Design review: an antibody Fv against Sphingomonas immunity protein 8

The target was immunity protein 8 of a Sphingomonas polymorphic toxin system.

Target sequence: MQAELRSLFSSDVDDLRSHAPGEAFCVTLRALIGPSGLPGEESFDFEVCSPDWLAAEVERDVLVSGRFHLFMARFDYEAVERYVAKRVAQATGTDWAEVAAKLARWSRWEFED

Starting Fv, numbered sequentially along each chain: VH: EVQLQQSGAELVRPGALVKLSCKASGFTFTSYSMHWVKQRPEQGLELIGWIYPGNGETIYDPKFQDKASITADTSSNTAYLQLSSLTSEDTAVYYCARLLFYRFDYWGQGTTLTVSS VL: DIKMTQSPSSMSASLGESVTITCKASRDVIIYLSWYQQKPWKSPKTLIYYTDDLEDGVPSRFSGSGSGQDYSLTISSLESDDTATYYCLQMRGSQWTFGSGTKLELK

Folding the sequences together gives this model.
């Protein structure tokens, strides 16, 4: 069983393909991911942030967990989509629970305990 | 070395039933989906369906749900495609192919099926 | 159900030229698209997967590009061995669809 990215969107940004924030950004994304070749999907959330955003965040909060974050210097949706779609496709297992657990290592699975 | 060895050419009459085979070697048969692909000279490639031999799950393209039956025998590492109620539209070359990371990385040599009266 | 429109259906080109074959999907297929080469009387062979990843043993003069609904295969510096039919395959969801094929002949 192998994972497939079904869609990638943000509740805060209507058009990700044209989104061009400044040098300090953090964009929350929801990935709908399901088993390749089969119906059904679940949500996996993460943030795409700039190093400048992280620097400001660490200054404010002293310590910030790296989990659930991807970092890039300039926001480029097509580069994000390509990276995420390939990384999702590398998640394999004997059943969906095993696949979803692997995805949960880097994204917030909606059923994670 | 990965190999998919398909059964030999078939010449059959309309209305008959045929079972084509695809014997796998060189990999863990139960760990990969096996897909069947139909090719007619002027129609290109069509996916029929697939089986995951590890759990026996099958999926069919809607066009083939009443035509095709896909099975696997894990003791012989062999996938099967059964075609029923044969017509001239079933005359084609049939391939089996192994799925790996969003591509068919190994293909069988093809089996030619001719449905003729 | 995602329909794939592959263009052109056939083409002729000279040795050393570059050619581009396109596939357009009726819906966004993200990047889950692969390209296959089929020589006469032979089974298909994978060239490219994930839109632009080259299969091991495939010459670097083959390249893929695209996103969303629009995808391309480019063959630079054509060689006589490139005479074949080329197919794209979209692999999003449960109903995967081949393009109709592009027959490439050398002049």
């Amino acid at each position: 069983m192998q994972a497939e990215l079904r869609s990638l969107f943000s509740s805060d940004v209507d058009d990700l393909r044209s989104h061009a924030p400044g040098e300090a950004f953090c964009v929350t994304l929801r990935a709908l991911i399901g088993p390749s070749g089969l119906p059904g999907e679940e949500s996996f959330d993460f943030e795409v942030c700039s190093p400048d955003w992280l620097a400001a965040e660490v200054e404010r909060d002293v310590l910030v967990s790296g989990r659930f974050h991807l970092f890039m210097a300039r926001f480029d949706y097509e580069a994000v989509e390509r990276y995420v779609a390939k990384r999702v496709a590398q998640a394999t297992g004997t059943d969906w629970a095993e696949v979803a657990a692997k995805l949960a290592r880097w994204s917030r699975w909606e059923f994670e305990d | 070395e990965v190999q998919l060895q398909q059964s030999g050419a078939e010449l059959v009459r309309p209305g008959a039933l045929v079972k084509l085979s695809c014997k796998a070697s060189g990999f863990t048969f139960t760990s990969y989906s096996m897909h069947w692909v139909k090719q007619r000279p002027e129609q290109g490639l069509e996916l029929i369906g697939w089986i995951y031999p590890g759990n026996g799950e099958t999926i069919y393209d809607p066009k083939f749900q009443d035509k095709a039956s896909i099975t696997a025998d894990t003791s012989s590492n062999t996938a099967y495609l059964q075609l029923s109620s044969l017509t001239s539209e079933d005359t084609a070359v049939y391939y089996c192919a192994r799925l790996l990371f969003y591509r068919f990385d190994y293909w069988g040599q093809g089996t030619t099926l001719t449905v003729s009266s | 159900d995602i329909k794939m429109t592959q263009s052109p259906s056939s083409m002729s080109a000279s040795l050393g030229e570059s050619v581009t074959i396109t596939c357009k999907a009726s819906r966004d297929v993200i990047i889950y698209l692969s390209w296959y080469q089929q020589k006469p009387w032979k089974s298909p062979k994978t060239l490219i997967y994930y839109t632009d990843d080259l299969e091991d043993g495939v010459p670097s003069r083959f390249s893929g590009s695209g996103s969303g609904q629009d995808y391309s295969l480019t063959i630079s510096s054509l060689e006589s061995d490139d005479t074949a039919t080329y197919y794209c395959l979209q692999m999003r969801g449960s109903q995967w669809t081949f393009g109709s094929g592009t027959k490439l002949e050398l002049k």

All structures and outcomes here came from comparing computed models, and none was measured.

1. The first step changed heavy-chain W to N at position 50 and E to F at position 57. In the prediction, this variant performed far worse than the starting template. W50 had rested against target L38, which E57 only grazed. The variant could not be placed reliably, so loss of the indole's cover over that leucine was only a possible cause.

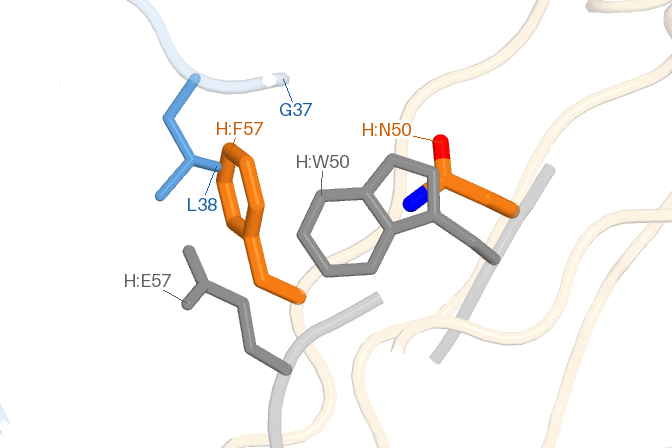
Heavy-chain W to N at position 50 and E to F at position 57 near target G37 and L38, with old side chains gray, new ones orange and target residues blue. Only one of the repeated predictions is pictured each time, with dashes for its possible hydrogen bonds; the description keeps to bonds found in a majority of the models.

2. Following light-chain I to L at position 31 and D to P at position 53, predicted binding was greatly reduced. I31 had lain along the target helix at R82, A85 and K86, and D53 had formed a salt bridge with K86. No dependable complex emerged. Proline removed a charge and may have strained the loop, while leucine's different branching may have fitted the helix less well.

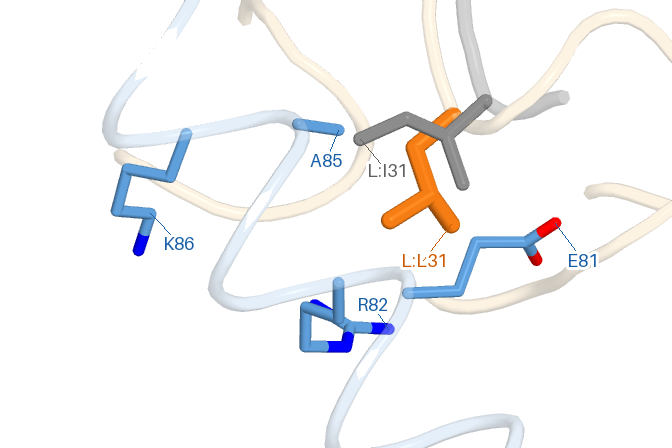
Light-chain I to L at position 31, with target E81, R82, A85 and K86.

3. With heavy-chain G to Y at position 54 and light-chain Y to F at position 50, the binder was predicted to grip the target better, and it became the template. Light-chain F50 lay against target K86 and A89 as the tyrosine had, suggesting that the hydroxyl was dispensable. Heavy-chain position 54 made no consistent contact before or after, so the contacts did not explain the gain.

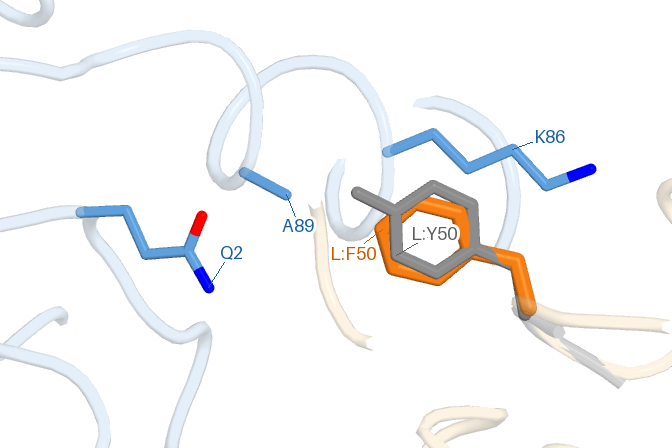
Light-chain Y to F at position 50, with target Q2, K86 and A89.

4. Introducing light-chain I to W at position 30 and G to V at position 93 sharply lowered predicted affinity. I30 had nestled against target L5, R6 and E81, and the backbone of G93 had hydrogen-bonded to target E4. Both replacements added bulk, making crowding plausible, but the modelled complex was too uncertain to show it.

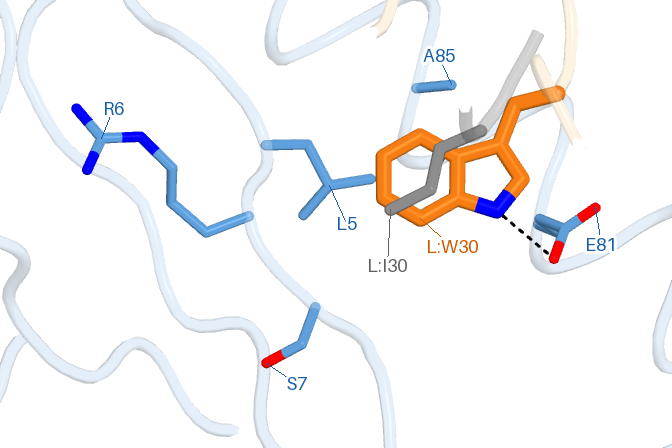
Light-chain I to W at position 30, with target L5, R6 and E81.

5. When heavy-chain W to Y at position 50 was applied with light-chain G to A at position 93 and S to K at position 94, computed binding went far down. W50 had covered target G37 and L38, S94 had brushed the same pair, and G93 had bonded to target E4. Without a trustworthy arrangement for the variant, the loss could not be traced to any one change.

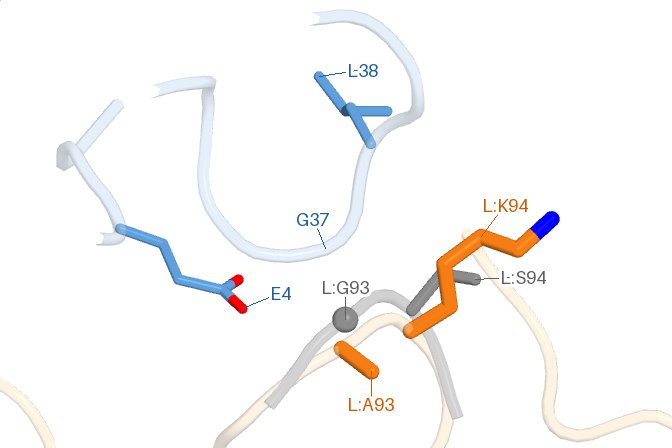
Light-chain G to A at position 93 and S to K at position 94, with target E4, G37 and L38.

6. Against the template, light-chain I to V at position 31 and Y to F at position 32 were predicted to leave a poorer binder. The shorter valine still reached target R82 but lost A85 and K86. F32 kept the ring's contacts with target E4, L5 and A85 but, lacking a hydroxyl, gave up the hydrogen bonds to the L5 and A85 backbone. Heavy-chain Y102 also lost its packing against target S36. Either trimmed side chain could have been responsible.

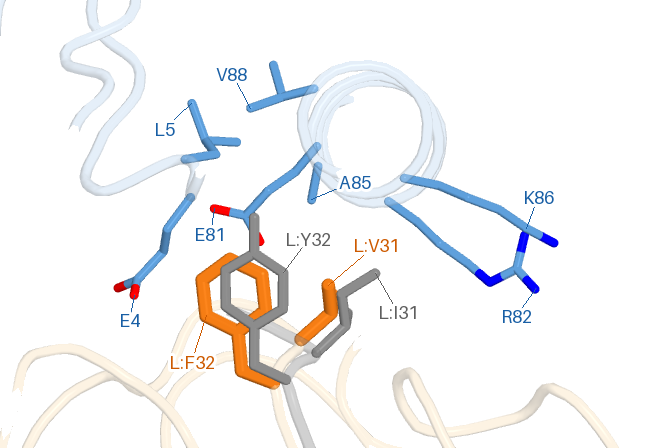
Light-chain Y to F at position 32 and I to V at position 31, with target L5, R82, A85 and K86.

7. The variant with light-chain I to F at position 30 and D to F at position 53 performed far worse than the template in the model, with no reliable binding position. It forfeited the salt bridge to target K86 and, as in step 4, put an aromatic ring where isoleucine had fitted against target L5, R6 and E81. This hinted at limited room around position 30, although neither step isolated it.

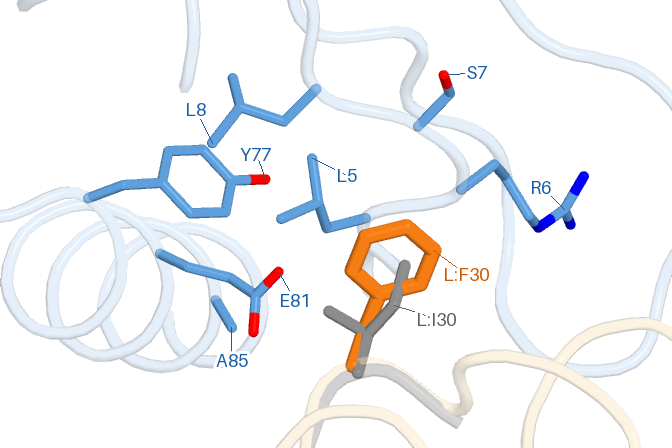
Light-chain I to F at position 30, with target L5, R6, Y77 and E81.

8. Following heavy-chain Y to F at position 102, with light-chain F to Y at position 50 and M to A at position 91, predicted binding was severely reduced. Y102 had hydrogen-bonded to target S36 and the A3 backbone, while position 50 merely regained its starting residue. M91 had scarcely met target E4 but might have supported the neighbouring loops. The variant's placement was too doubtful to separate these effects.

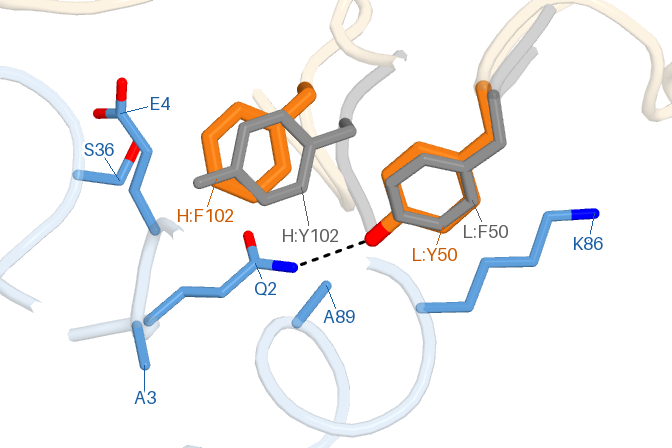
Heavy-chain Y to F at position 102 and light-chain F to Y at position 50, with target A3, S36, K86 and A89.

9. With heavy-chain L to Y at position 99 and Y to F at position 102, the modelled binder gripped better, and both changes entered the template. Where L99 had only skimmed target Q2, Y99 hydrogen-bonded to Q2 and S36. F102 lost its hydrogen bonds but stayed against target Q2, E4, S36 and A89. Light-chain G93 gained a backbone bond to target G37, and light-chain S94 met target L38. The new tyrosine may have taken over the old one's polar role, and F102 was evidently not harmful in every setting.

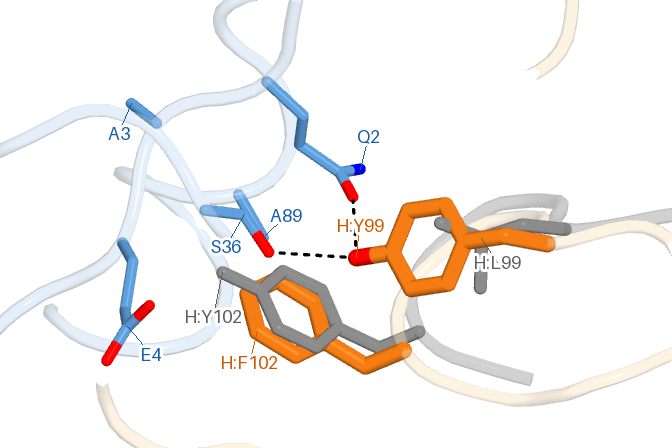
Heavy-chain Y to F at position 102 and L to Y at position 99, with target Q2, E4, S36 and A89.

10. Introducing light-chain G to Y at position 93 and W to S at position 96 greatly lowered expected affinity and left no credible complex. The glycine backbone had bonded to target E4 and G37, and W96 had leaned on G37. A large side chain could have blocked that close approach, and serine could hardly replace the indole's surface.

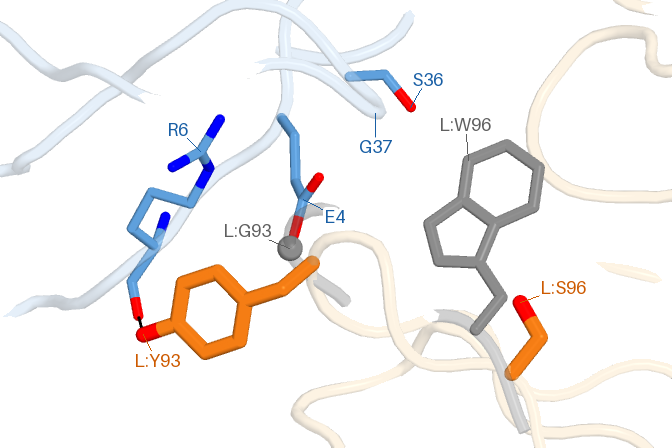
Light-chain G to Y at position 93 and W to S at position 96, with target E4, S36 and G37.

11. When heavy-chain W to Q at position 50 and light-chain D to Q at position 53 were applied, predicted binding stayed about flat, and the template stood. Q50 exchanged packing against target G37 and L38 for a hydrogen bond to the G37 backbone, while Q53 lost the salt bridge to target K86. Heavy-chain F101 took over contact with target Q2 from F102 and added a backbone bond. The new bonds may have offset the losses, but neither the tryptophan nor the acid appeared indispensable.

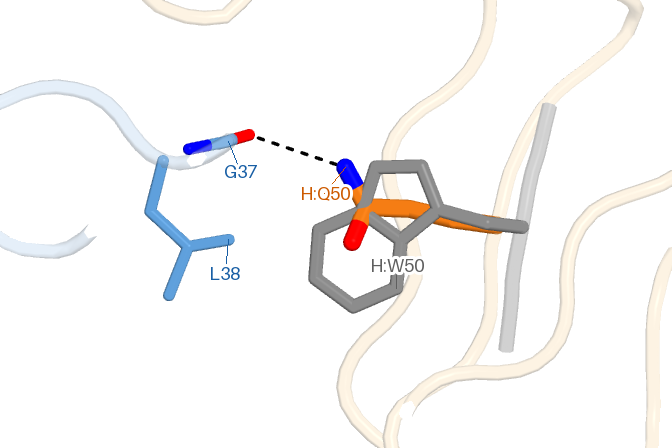
Heavy-chain W to Q at position 50, with target G37 and L38.

12. Heavy-chain F to A at position 101, with light-chain D to Q at position 52 and S to Q at position 94, was predicted to make a better binder, and all three were kept. The longer Q94 spread across target G37, L38 and P39, where serine had reached only L38. However, A101 lost contact with target A89, Q52 lost salt bridges to target R82 and K86, and hydrogen bonds to target Q2 and G37 disappeared elsewhere. Wider coverage of the loop may have outweighed these losses, though no change was tested alone.

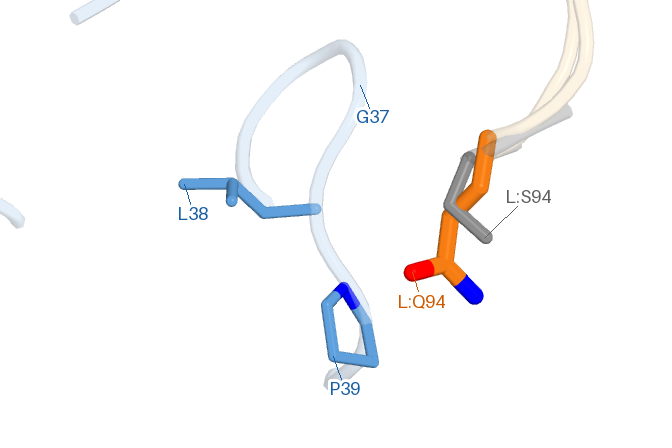
Light-chain S to Q at position 94, with target G37, L38 and P39.

13. The variant with heavy-chain A to G at position 101 and F to L at position 104, plus light-chain Q to T at position 94, performed on par with the template in the prediction and was not adopted. Threonine covered the same target loop residues as glutamine, and position 104 stayed off the interface. New hydrogen bonds, from the heavy-chain G101 backbone to target Q2 and from heavy-chain Y52 to the backbone of target T94, brought no clear net benefit.

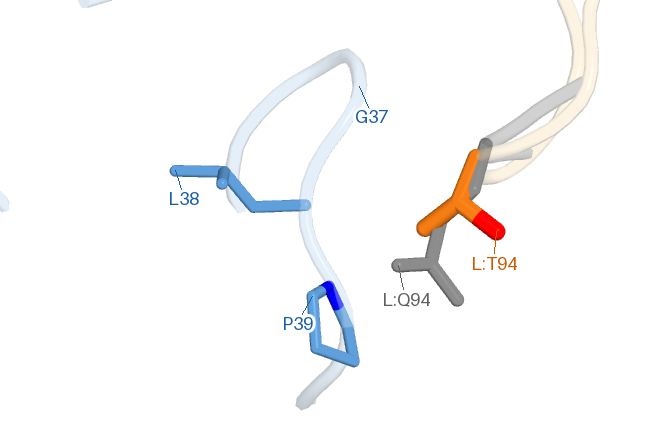
Light-chain Q to T at position 94, with target G37, L38 and P39.

14. Following light-chain F to H at position 50 and G to N at position 93, computed binding was reduced. The smaller, more polar histidine only grazed target K86 and A89, where phenylalanine had packed, which offered a likely explanation. Heavy-chain Y99 also lost packing against target Q2. N93 kept the backbone bond to target E4, so that bond did not require glycine.

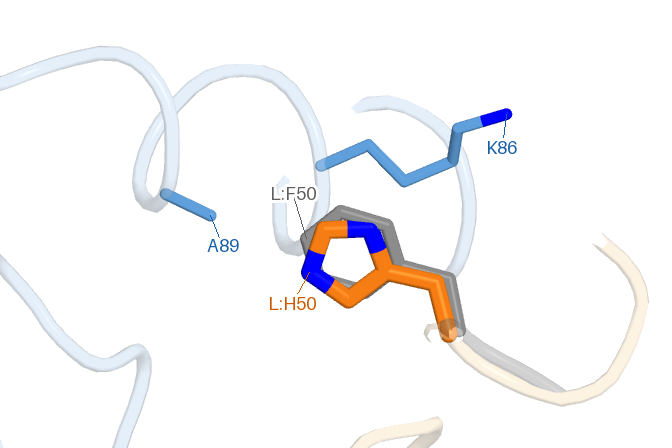
Light-chain F to H at position 50, with target K86 and A89.

15. With heavy-chain L to D at position 100 and light-chain T to A at position 51, the binder was predicted to grip better and became the template. Neither old residue had a lasting contact, and the new ones only brushed target Q2 and R82, respectively. Elsewhere, heavy-chain Y52 bonded to the backbone of target T94 and heavy-chain Y99 settled against target S36, while light-chain Q94 left target G37. The benefit may therefore have come indirectly, through the seating of the loops.

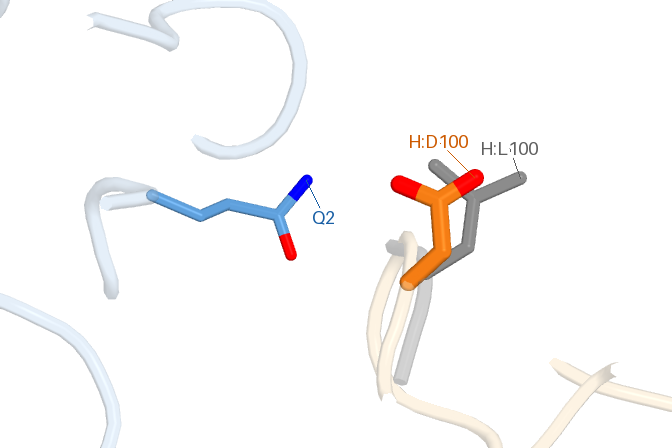
Heavy-chain L to D at position 100, with target Q2.

16. Introducing heavy-chain S to R at position 31 and A to G at position 101 steeply lowered predicted affinity. R31 only skimmed target M1 and Q2, and G101 lacked alanine's backbone bond to Q2. Heavy-chain Y99 and F102 lost packing against target S36, and F102 also left E4, although new contacts formed with target M1 and Q90. Glycine may have loosened the loop, but its tolerance in step 13 pointed to context or to the arginine.

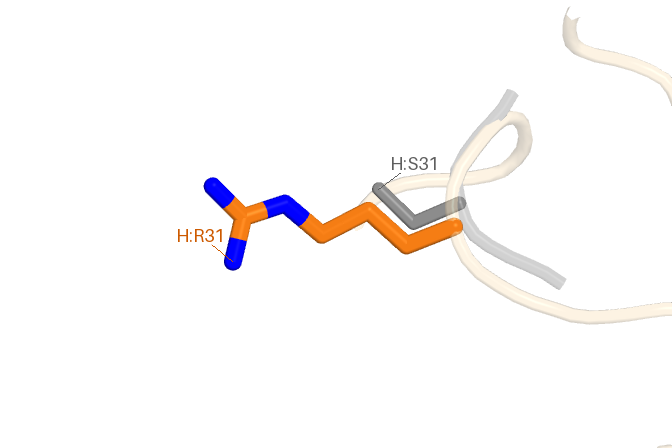
Heavy-chain S to R at position 31.

17. When light-chain Y to Q at position 32 and F to A at position 50 were applied, modelled binding went far down. Q32 held on to target L5 but lost E4 and A85, and A50 no longer reached the helix. Heavy-chain hydrogen bonds to target S36 and Q2 also vanished. Gains by heavy-chain Y52 and F102 apparently could not make up for removing both rings.

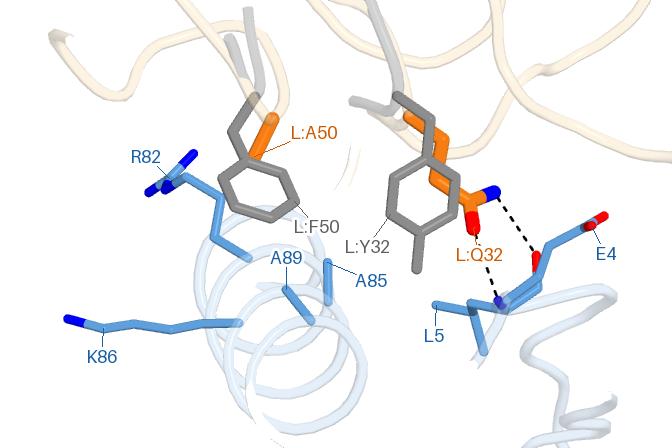
Light-chain Y to Q at position 32 and F to A at position 50, with target E4, L5, A85, K86 and A89.

18. Against the template, heavy-chain D to Q at position 100 and F to R at position 102, with light-chain A to E at position 51, were predicted to leave a much poorer binder. R102 formed a salt bridge with target E4 and a hydrogen bond to S36, but lost the ring's contacts with Q2 and A89. Q100 made no stable contact. E51 paired with target R82, while light-chain F50 lost its backbone bond to that residue. The new charge pairs may not have repaid the lost packing and the cost of shedding water.

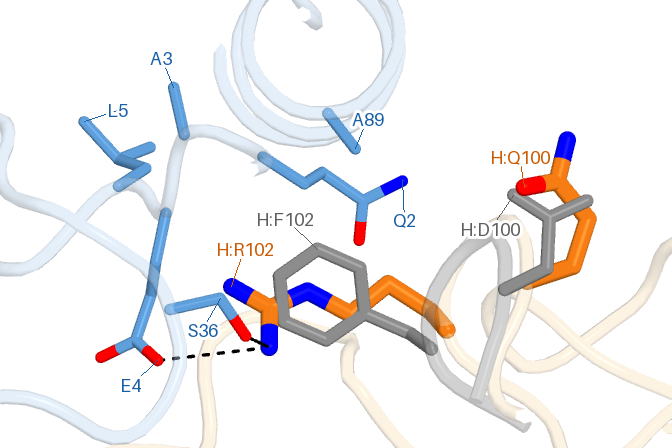
Heavy-chain F to R at position 102 and D to Q at position 100, with target Q2, E4, S36 and A89.

The best design was the template from step 15, which carried the changes of steps 3, 9, 12 and 15. It was predicted to bind far better than the start, with a confidently modelled interface.

Final sequence: VH: EVQLQQSGAELVRPGALVKLSCKASGFTFTSYSMHWVKQRPEQGLELIGWIYPYNGETIYDPKFQDKASITADTSSNTAYLQLSSLTSEDTAVYYCARYDAFRFDYWGQGTTLTVSS VL: DIKMTQSPSSMSASLGESVTITCKASRDVIIYLSWYQQKPWKSPKTLIYFAQDLEDGVPSRFSGSGSGQDYSLTISSLESDDTATYYCLQMRGQQWTFGSGTKLELK

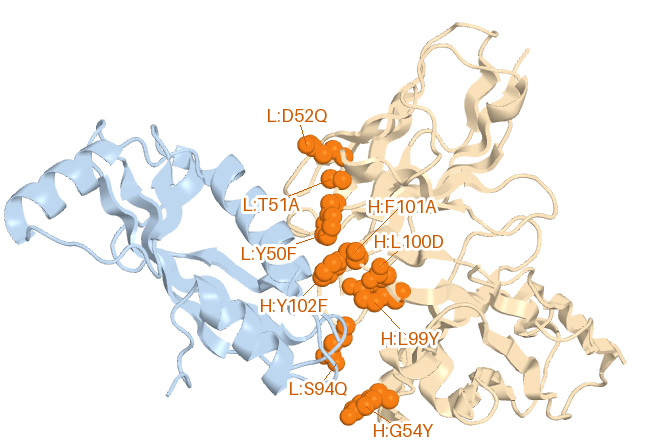
The final complex, with the target pale blue, the binder pale orange and side chains that differ from the start as orange spheres.

Along the target helix from E81 to A89 and the neighbouring strand, the predictions favored isoleucines at light-chain positions 30 and 31, a tyrosine at 32 to supply both a ring and a hydroxyl, and a phenyl ring at 50. Around target Q2, E4 and S36, they favored a hydrogen-bonding tyrosine at heavy-chain position 99, alanine at 101 and an aromatic ring at 102. At the target loop from G37 to P39, they favored light-chain G93 and W96, with glutamine or threonine at 94.

The predictions argued against bulk at light-chain positions 30 and 93, removal of the rings at light-chain 32 and 50, and trading packing for charge at heavy-chain 102. Salt bridges to target R82 and K86 appeared more negotiable than close fit. Every step combined changes, so these preferences for individual positions remained inferences.